Researcher: The target is a DUF2188 domain-containing protein from Rhodanobacteraceae: MTHRKIGYFDVEGSCYVAKPGRWRGKYTISEDGEELAEKLCTTLHENEEDACAEGLTLGVTAARKLMKEREGFDPGEHE

The starting nanobody, numbered sequentially along its chain, is: EVQLVESGGGLVQPGGSLRLSCAASGFTFRLTAMSWVRQAPGKGLEWIGRILANGNTKYNPSLKSLVTISRDNSKNTLYLQMNSLRAEDTATYYCATNRYSLSSDKWTTYWGQGTTVTVSS

In silico complex, binder last:
């Protein structure tokens, strides 16, 4: 399991055995100790390290979008 | 359900001032950035500015001397103060917010119905 802080959000990447010899990643995102989301990755991996890494990577990506929501939208730049 | 309802529009003389309100419900307003946008008759959308949850603002440079955005988080209300109004400021004024869904990985923009401001002698 690995942990990242992205602005206000805590991201935890983890993984579990989905089938014999196959691992699935998972992430959770929380703010101030309250869980906001938990999502399972769709890809299966042959080892724990790769699955956990995918979980963290996807969680960090999602948390960055949540931070962007907090920064507001400027529709004039992207019409 | 996210709802945004603008009010305060009407007829005003050139040089006048007007304060618009946007009542928000169905989401955590105090944590959410909000925007004002307008559309003059027969024209496209023009971004006015946005205000962050903490009150920090950013404005369209062409309008920044004419407008002030503020918010009252205790009343779930967003405001647009307009001063020194001109005929070209005649438009429908909308409040809006852009929200990200973790579950669907999608952005959705929510709009109010708009309030009409007419600047005319």

Modeller: All structures and outcomes here are computed predictions, and none is measured.

Researcher: In the binder's CDR2, R50 only grazes target E71 and F73. What does R50H do?

Modeller: Predicted affinity is lower, so the starting design remains the template on which changes are made. The variant has no reliable pose, and arginine's faint contacts do little to explain the loss. Histidine is shorter and mostly neutral, so reach or positive charge may matter beside this acidic stretch of the target.

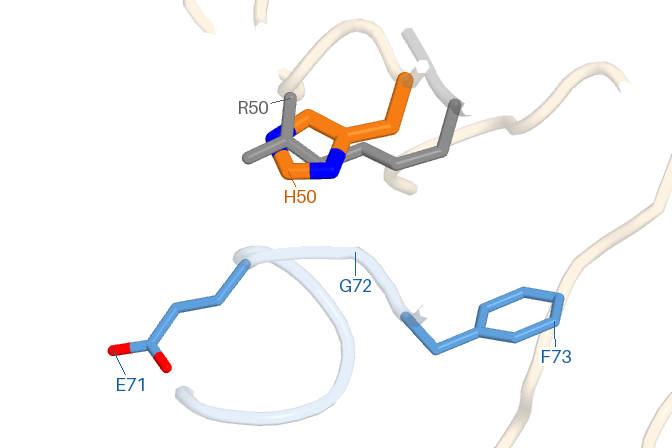
R50H is shown near target E71, G72 and F73, with the old side chain gray, the new one orange and target residues blue. In every panel, a dashed line is a polar contact in that particular model; the text goes by what most predictions agree on, which may be fewer bonds.

Researcher: A33 in CDR1 lightly brushes the target from E69 through G72. How does A33L fare?

Modeller: The calculation disfavors it, and alanine stays. The new contacts are uncertain, but leucine may be too bulky for a position so near the end of the target's helix.

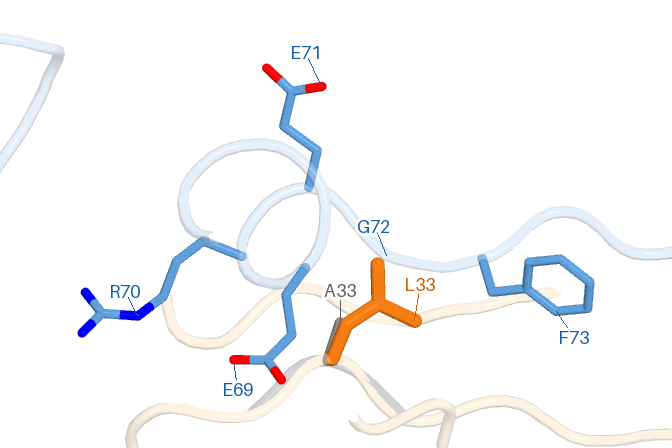
A33L is laid onto the template's pose beside target E69 through F73.

Researcher: What about R99Q in CDR3, where the arginine makes only marginal contact with target E69?

Modeller: This variant has lower predicted affinity and is set aside. It cannot be placed on the target with confidence. Glutamine removes a positive charge, which could weaken attraction to E69 even without close contact.

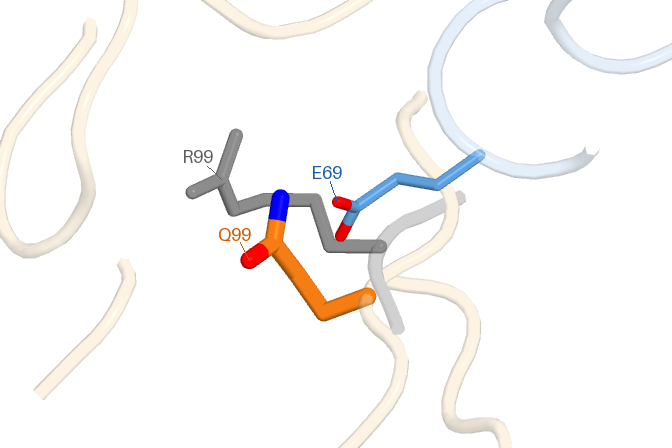
R99Q is shown with target E69.

Researcher: Its neighbor Y100 lies against target K65, L66 and E69, with a backbone hydrogen bond to E69. What happens with Y100V?

Modeller: It is disfavored by the calculation, so tyrosine remains. No dependable pose emerges. A short, branched valine probably cannot cover the helix surface as an aromatic ring does.

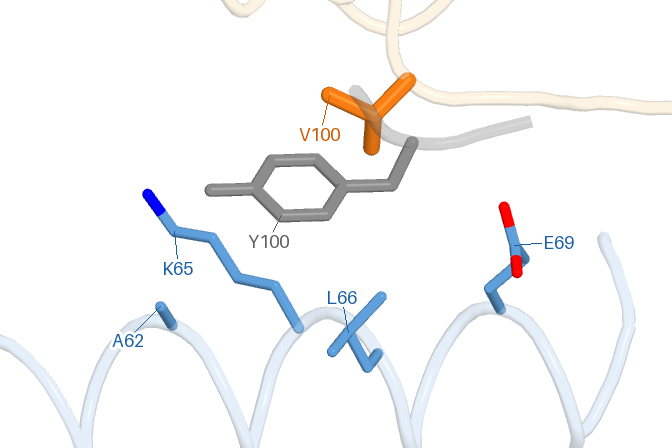
Y100V is overlaid on the template's pose near target A62, K65, L66 and E69.

Researcher: T32 in CDR1 has no consistent target contact, while L102 in CDR3 rests on target A37 and L66. What comes of T32I/L102I?

Modeller: Predicted affinity is higher, and this variant becomes the template. I32 now sits against target E69. I102 keeps the leucine's partners and adds target Y27, along with a backbone hydrogen bond to K39. Elsewhere, binder A33 gains a backbone-to-backbone hydrogen bond with target E69, binder R99 forms a salt bridge with that same glutamate, and binder Y100 reaches target A62. The isoleucines may seat both loops more snugly, though neither change can be credited alone.

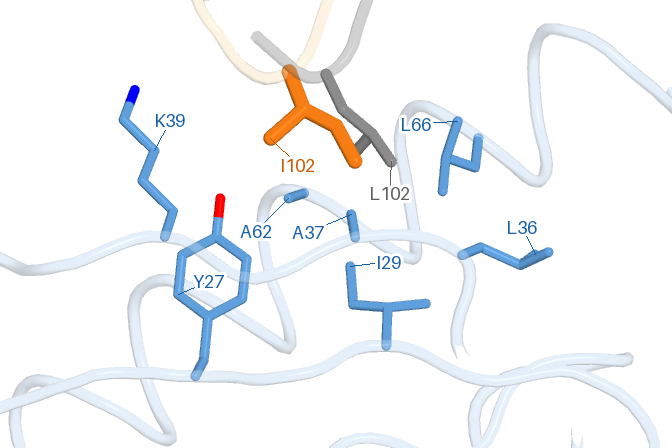
L102I is shown among target residues including Y27, A37, K39 and L66.

Researcher: Binder Y100 now covers target A62, K65 and L66 and retains its backbone hydrogen bond to E69. How does Y100M compare?

Modeller: Its predicted affinity is far lower, leaving the template as it is. The binding arrangement is unresolved. Methionine is hydrophobic and longer than valine, which suggests that the flat, rigid shape of tyrosine matters beyond its nonpolar surface.

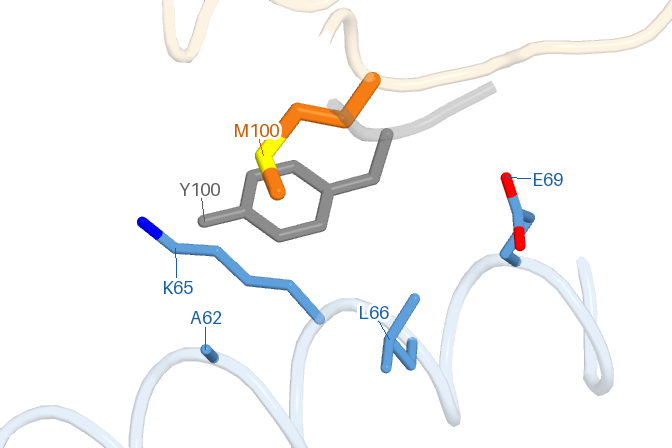
Y100M is placed on the template's pose with target A62, K65, L66 and E69.

Researcher: In CDR1, I32 leans on target E69 and A33 bonds to its backbone. What is the result of I32Y/A33N?

Modeller: The calculation strongly disfavors the pair, and it is dropped. There is no trustworthy pose to inspect. Both side chains grow, so crowding could disrupt the close backbone approach. That would fit A33L, but either change may be responsible.

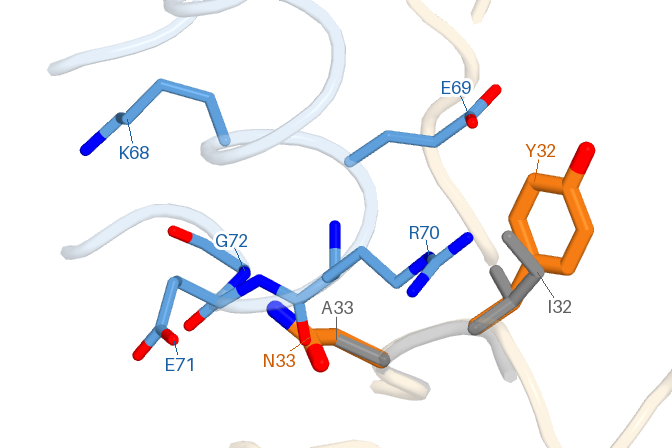
I32Y/A33N is laid onto the template's pose beside target K68 through G72.

Researcher: K58 in CDR2 forms a salt bridge with target D74, and S103 in CDR3 has a backbone hydrogen bond to target K39. What about K58I/S103L?

Modeller: Predicted affinity is much lower, so neither change is kept. The variant's placement is uncertain. Isoleucine cannot supply the salt bridge, and leucine might disturb the loop beside target K39, but their effects cannot be separated.

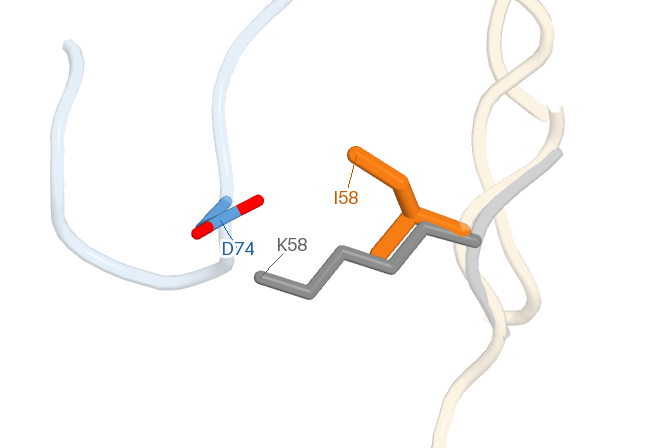
K58I is overlaid on the template's pose near target D74.

Researcher: N98 in CDR3 rests against target F73. Where does N98L stand?

Modeller: Predicted affinity is about the same, and the template keeps asparagine. L98 only skims target E69, while framework W47 gains contact with target D74. Either the lost packing against F73 matters little, or adjustments elsewhere make up for it.

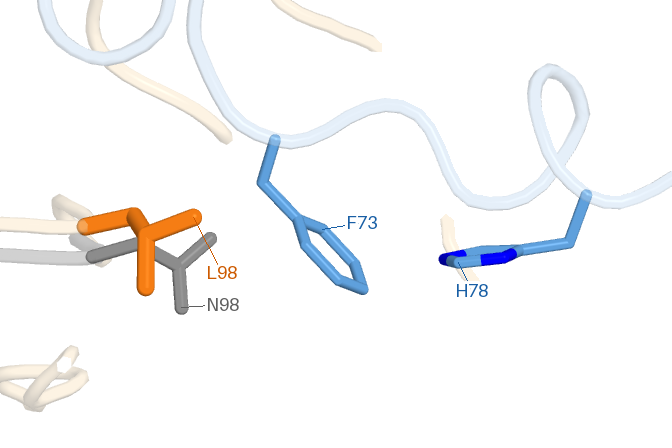
N98L is shown with target F73 and H78.

Researcher: N98S/I102R changes that same asparagine along with I102, which touches target Y27, A37 and L66 and has the backbone bond to K39. How does it do?

Modeller: It is heavily disfavored by the calculation and is not carried forward. With no reliable pose, the cause is an inference: a long, charged arginine would suit that largely nonpolar patch poorly. The serine could also contribute.

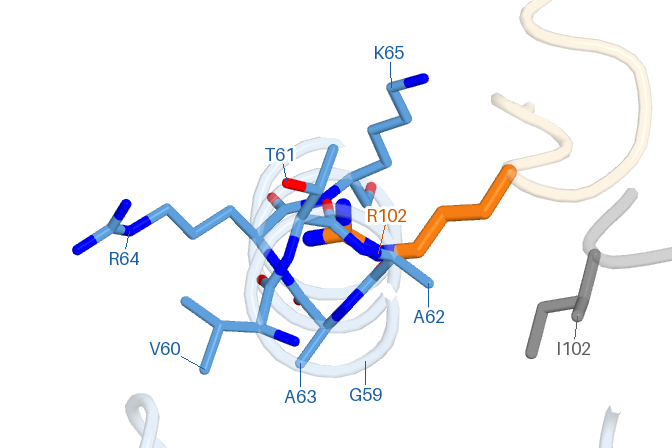
I102R is placed on the template's pose with target G59 through K65.

Researcher: A53 in CDR2 scarcely meets target R70, and binder Y100 spans target A62, K65 and L66. What does A53V/Y100I give?

Modeller: Far lower predicted affinity, so the template stands. The new contacts cannot be assigned. Loss of the aromatic ring would agree with Y100V and Y100M, although added bulk at binder position 53 may carry its own cost.

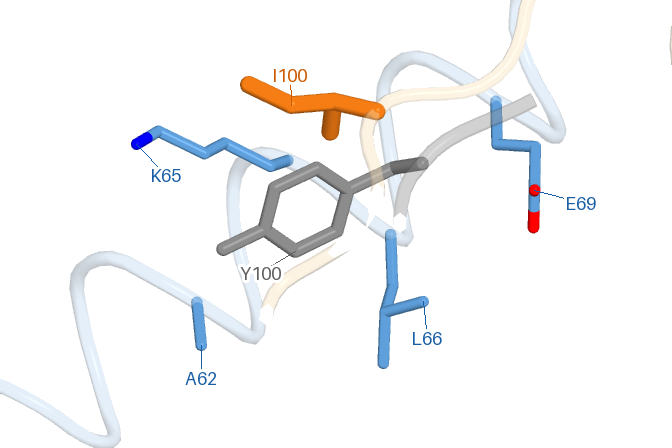
Y100I is laid onto the template's pose near target A62, K65, L66 and E69.

Researcher: L31 in CDR1 lies along target R70, while binder R99 both packs and pairs its charge with target E69. What happens with L31D/R99K?

Modeller: The calculation disfavors it, and both changes are discarded. No pose is clear enough to interpret. Lysine keeps the charge but may not reproduce arginine's reach and hydrogen bonding, while aspartate offers less packing surface than leucine. Either could explain the result.

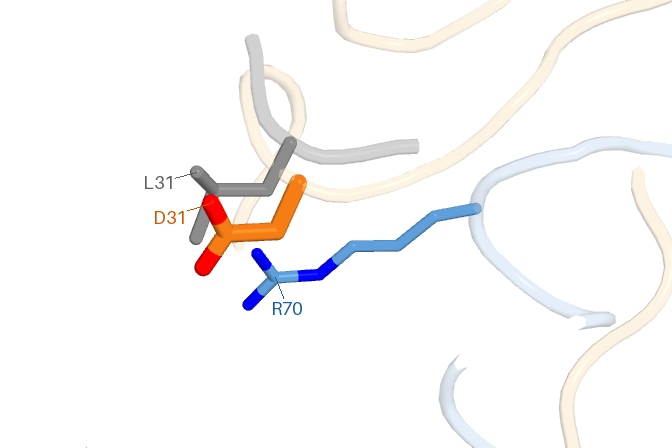
L31D is shown beside target R70.

Researcher: Returning to binder N98 and its contact with target F73, what does N98F do?

Modeller: It leaves predicted affinity essentially unchanged, so N98 stays. Phenylalanine touches both F73 and H78 on the target, yet the extra contact brings no evident benefit. Together with N98L, this suggests a fairly tolerant position.

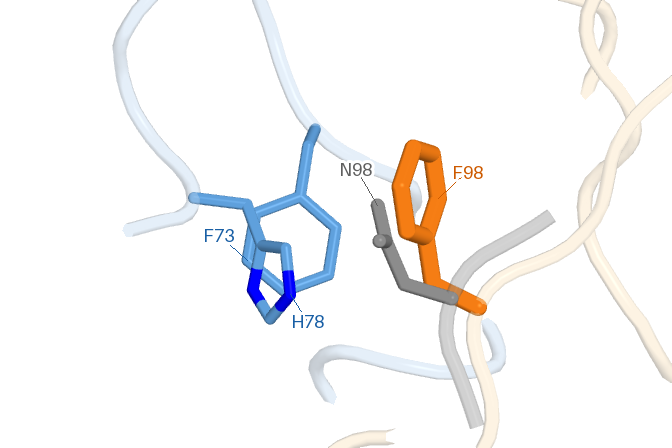
N98F appears alongside target F73 and H78.

Researcher: And L31K, replacing the CDR1 leucine that lies against target R70?

Modeller: This change is favored by the calculation and joins T32I/L102I in the template. K31 still packs against target R70, gains a backbone hydrogen bond to it, and reaches target E31 to pack and form a salt bridge. Lysine's hydrocarbon stem can stand in for leucine while its charged tip finds the glutamate. Those gains apparently outweigh having a positive charge close to R70.

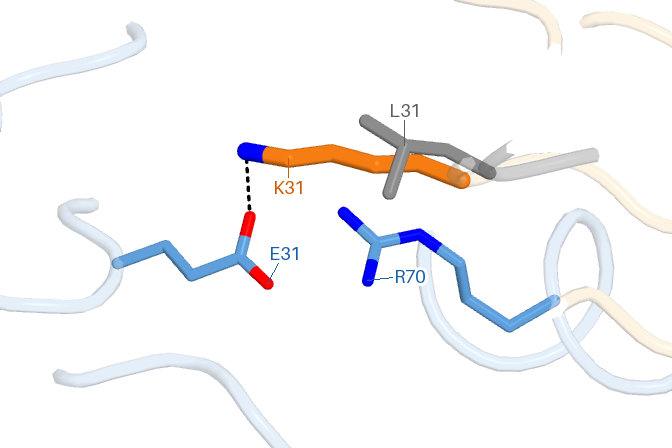
L31K is shown with target E31 and R70.

Researcher: How does Y100R fare, at the CDR3 position covering target A62, K65 and L66?

Modeller: Predicted affinity is lower by a wide margin, and tyrosine is retained. The variant has no well-defined pose. Arginine might be repelled by target K65, but uncharged replacements also fare poorly, so loss of the tyrosine's fit is the simpler shared explanation.

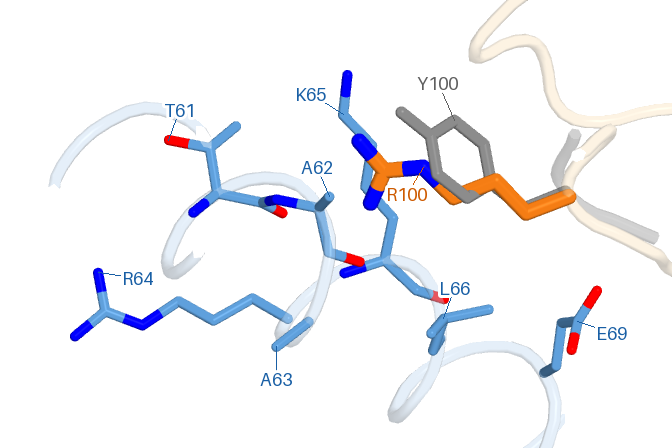
Y100R is overlaid on the template's pose with target T61 through L66 and E69.

Researcher: In this template, binder I32 sits against target E69, and binder N98 just brushes that glutamate. What about I32H/N98S?

Modeller: The pair has lower predicted affinity and is left out. H32 keeps the packing and adds a hydrogen bond to target E69, while S98 contacts target F73. These contacts do not explain the loss. Partly burying a polar histidine might cost more than its bond returns, but the serine's part is unknown.

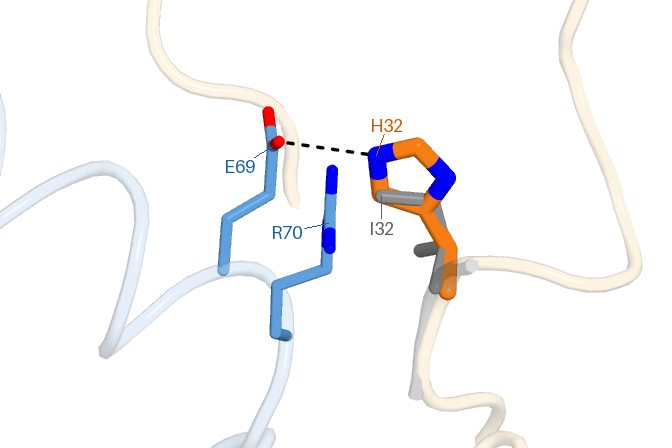
I32H is shown near target E69 and R70.

Researcher: What does R99Q do on the present template, where the arginine lies against target E69 and forms a salt bridge with it?

Modeller: The calculation disfavors it here too, so R99 remains. Glutamine makes only glancing contact with E69, and the salt bridge is gone. Because this is a single change, it supports the inference that arginine's charge and reach are useful here.

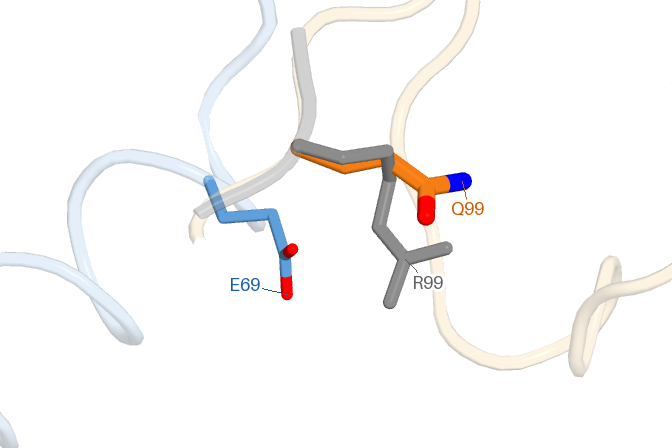
R99Q appears beside target E69.

Researcher: L52 in CDR2 presses against target E71. What is the effect of L52A?

Modeller: Predicted affinity is higher, and the change enters the template. Alanine still contacts target E71. Its neighbor A53 now packs against target R70 and forms a backbone-to-backbone hydrogen bond with it, while binder K31 loses its own backbone bond to R70. Binder K58 also gains packing against target D74. The smaller side chain probably lets CDR2 settle closer to the end of the helix.

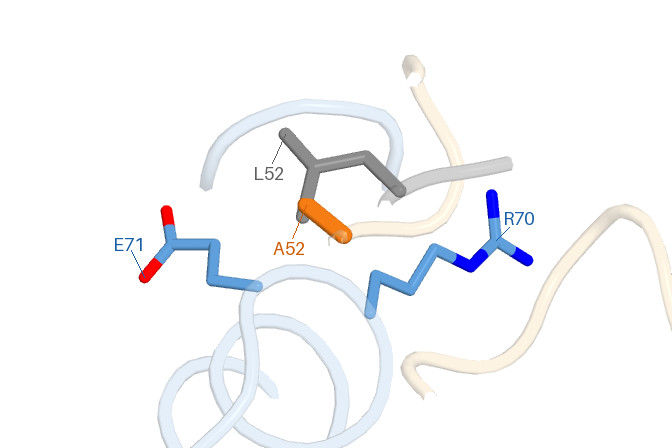
L52A is shown with target R70 and E71.

Researcher: Which design comes out best overall?

Modeller: The one carrying L31K/T32I/L52A/L102I. Its predicted affinity is far higher than the starting design's, and its interface is modelled with confidence.

Its sequence is: EVQLVESGGGLVQPGGSLRLSCAASGFTFRKIAMSWVRQAPGKGLEWIGRIAANGNTKYNPSLKSLVTISRDNSKNTLYLQMNSLRAEDTATYYCATNRYSISSDKWTTYWGQGTTVTVSS

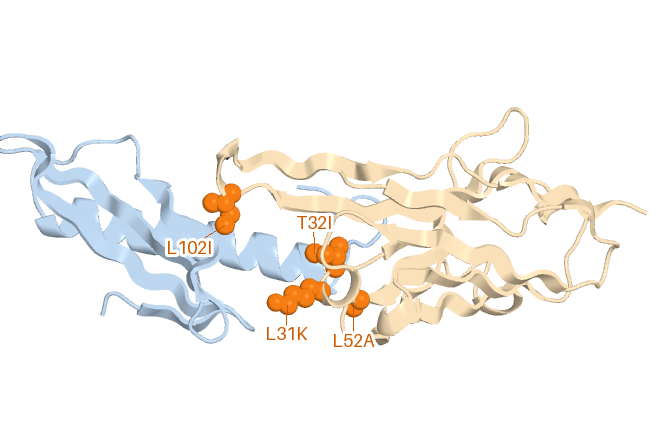
The whole final complex shows the target in pale blue and the binder in pale orange, with side chains that differ from the start as orange spheres.

Researcher: What does this target want from a binder?

Modeller: The predictions favor a close fit around the target helix from A62 to E71 and the loop after it. Target E69 is central: binder I32 and W107 pack against it, A33 and Y100 make backbone hydrogen bonds with it, and R99 supplies a salt bridge. Tyrosine is preferred at binder position 100 over every replacement tried. Position 102 appears to suit a branched hydrophobic side chain facing target Y27, A37 and L66, although isoleucine's advantage is seen only together with I32.

Around that core, the modelled interface pairs opposite charges: binder K31 with target E31, binder K58 with target D74, and binder D105 with target K65. Where the backbones approach each other, the predictions favor alanine at binder positions 33 and 52, and possibly at 53.

They argue against replacing binder Y100, enlarging A33, or making the charge-removing changes R50H and R99Q. Aromatic residues at binder position 32, arginine at 102 and loss of K58 also look unfavorable, though that evidence comes only from paired changes. Position 98 accepts leucine or phenylalanine, but neither raises predicted affinity.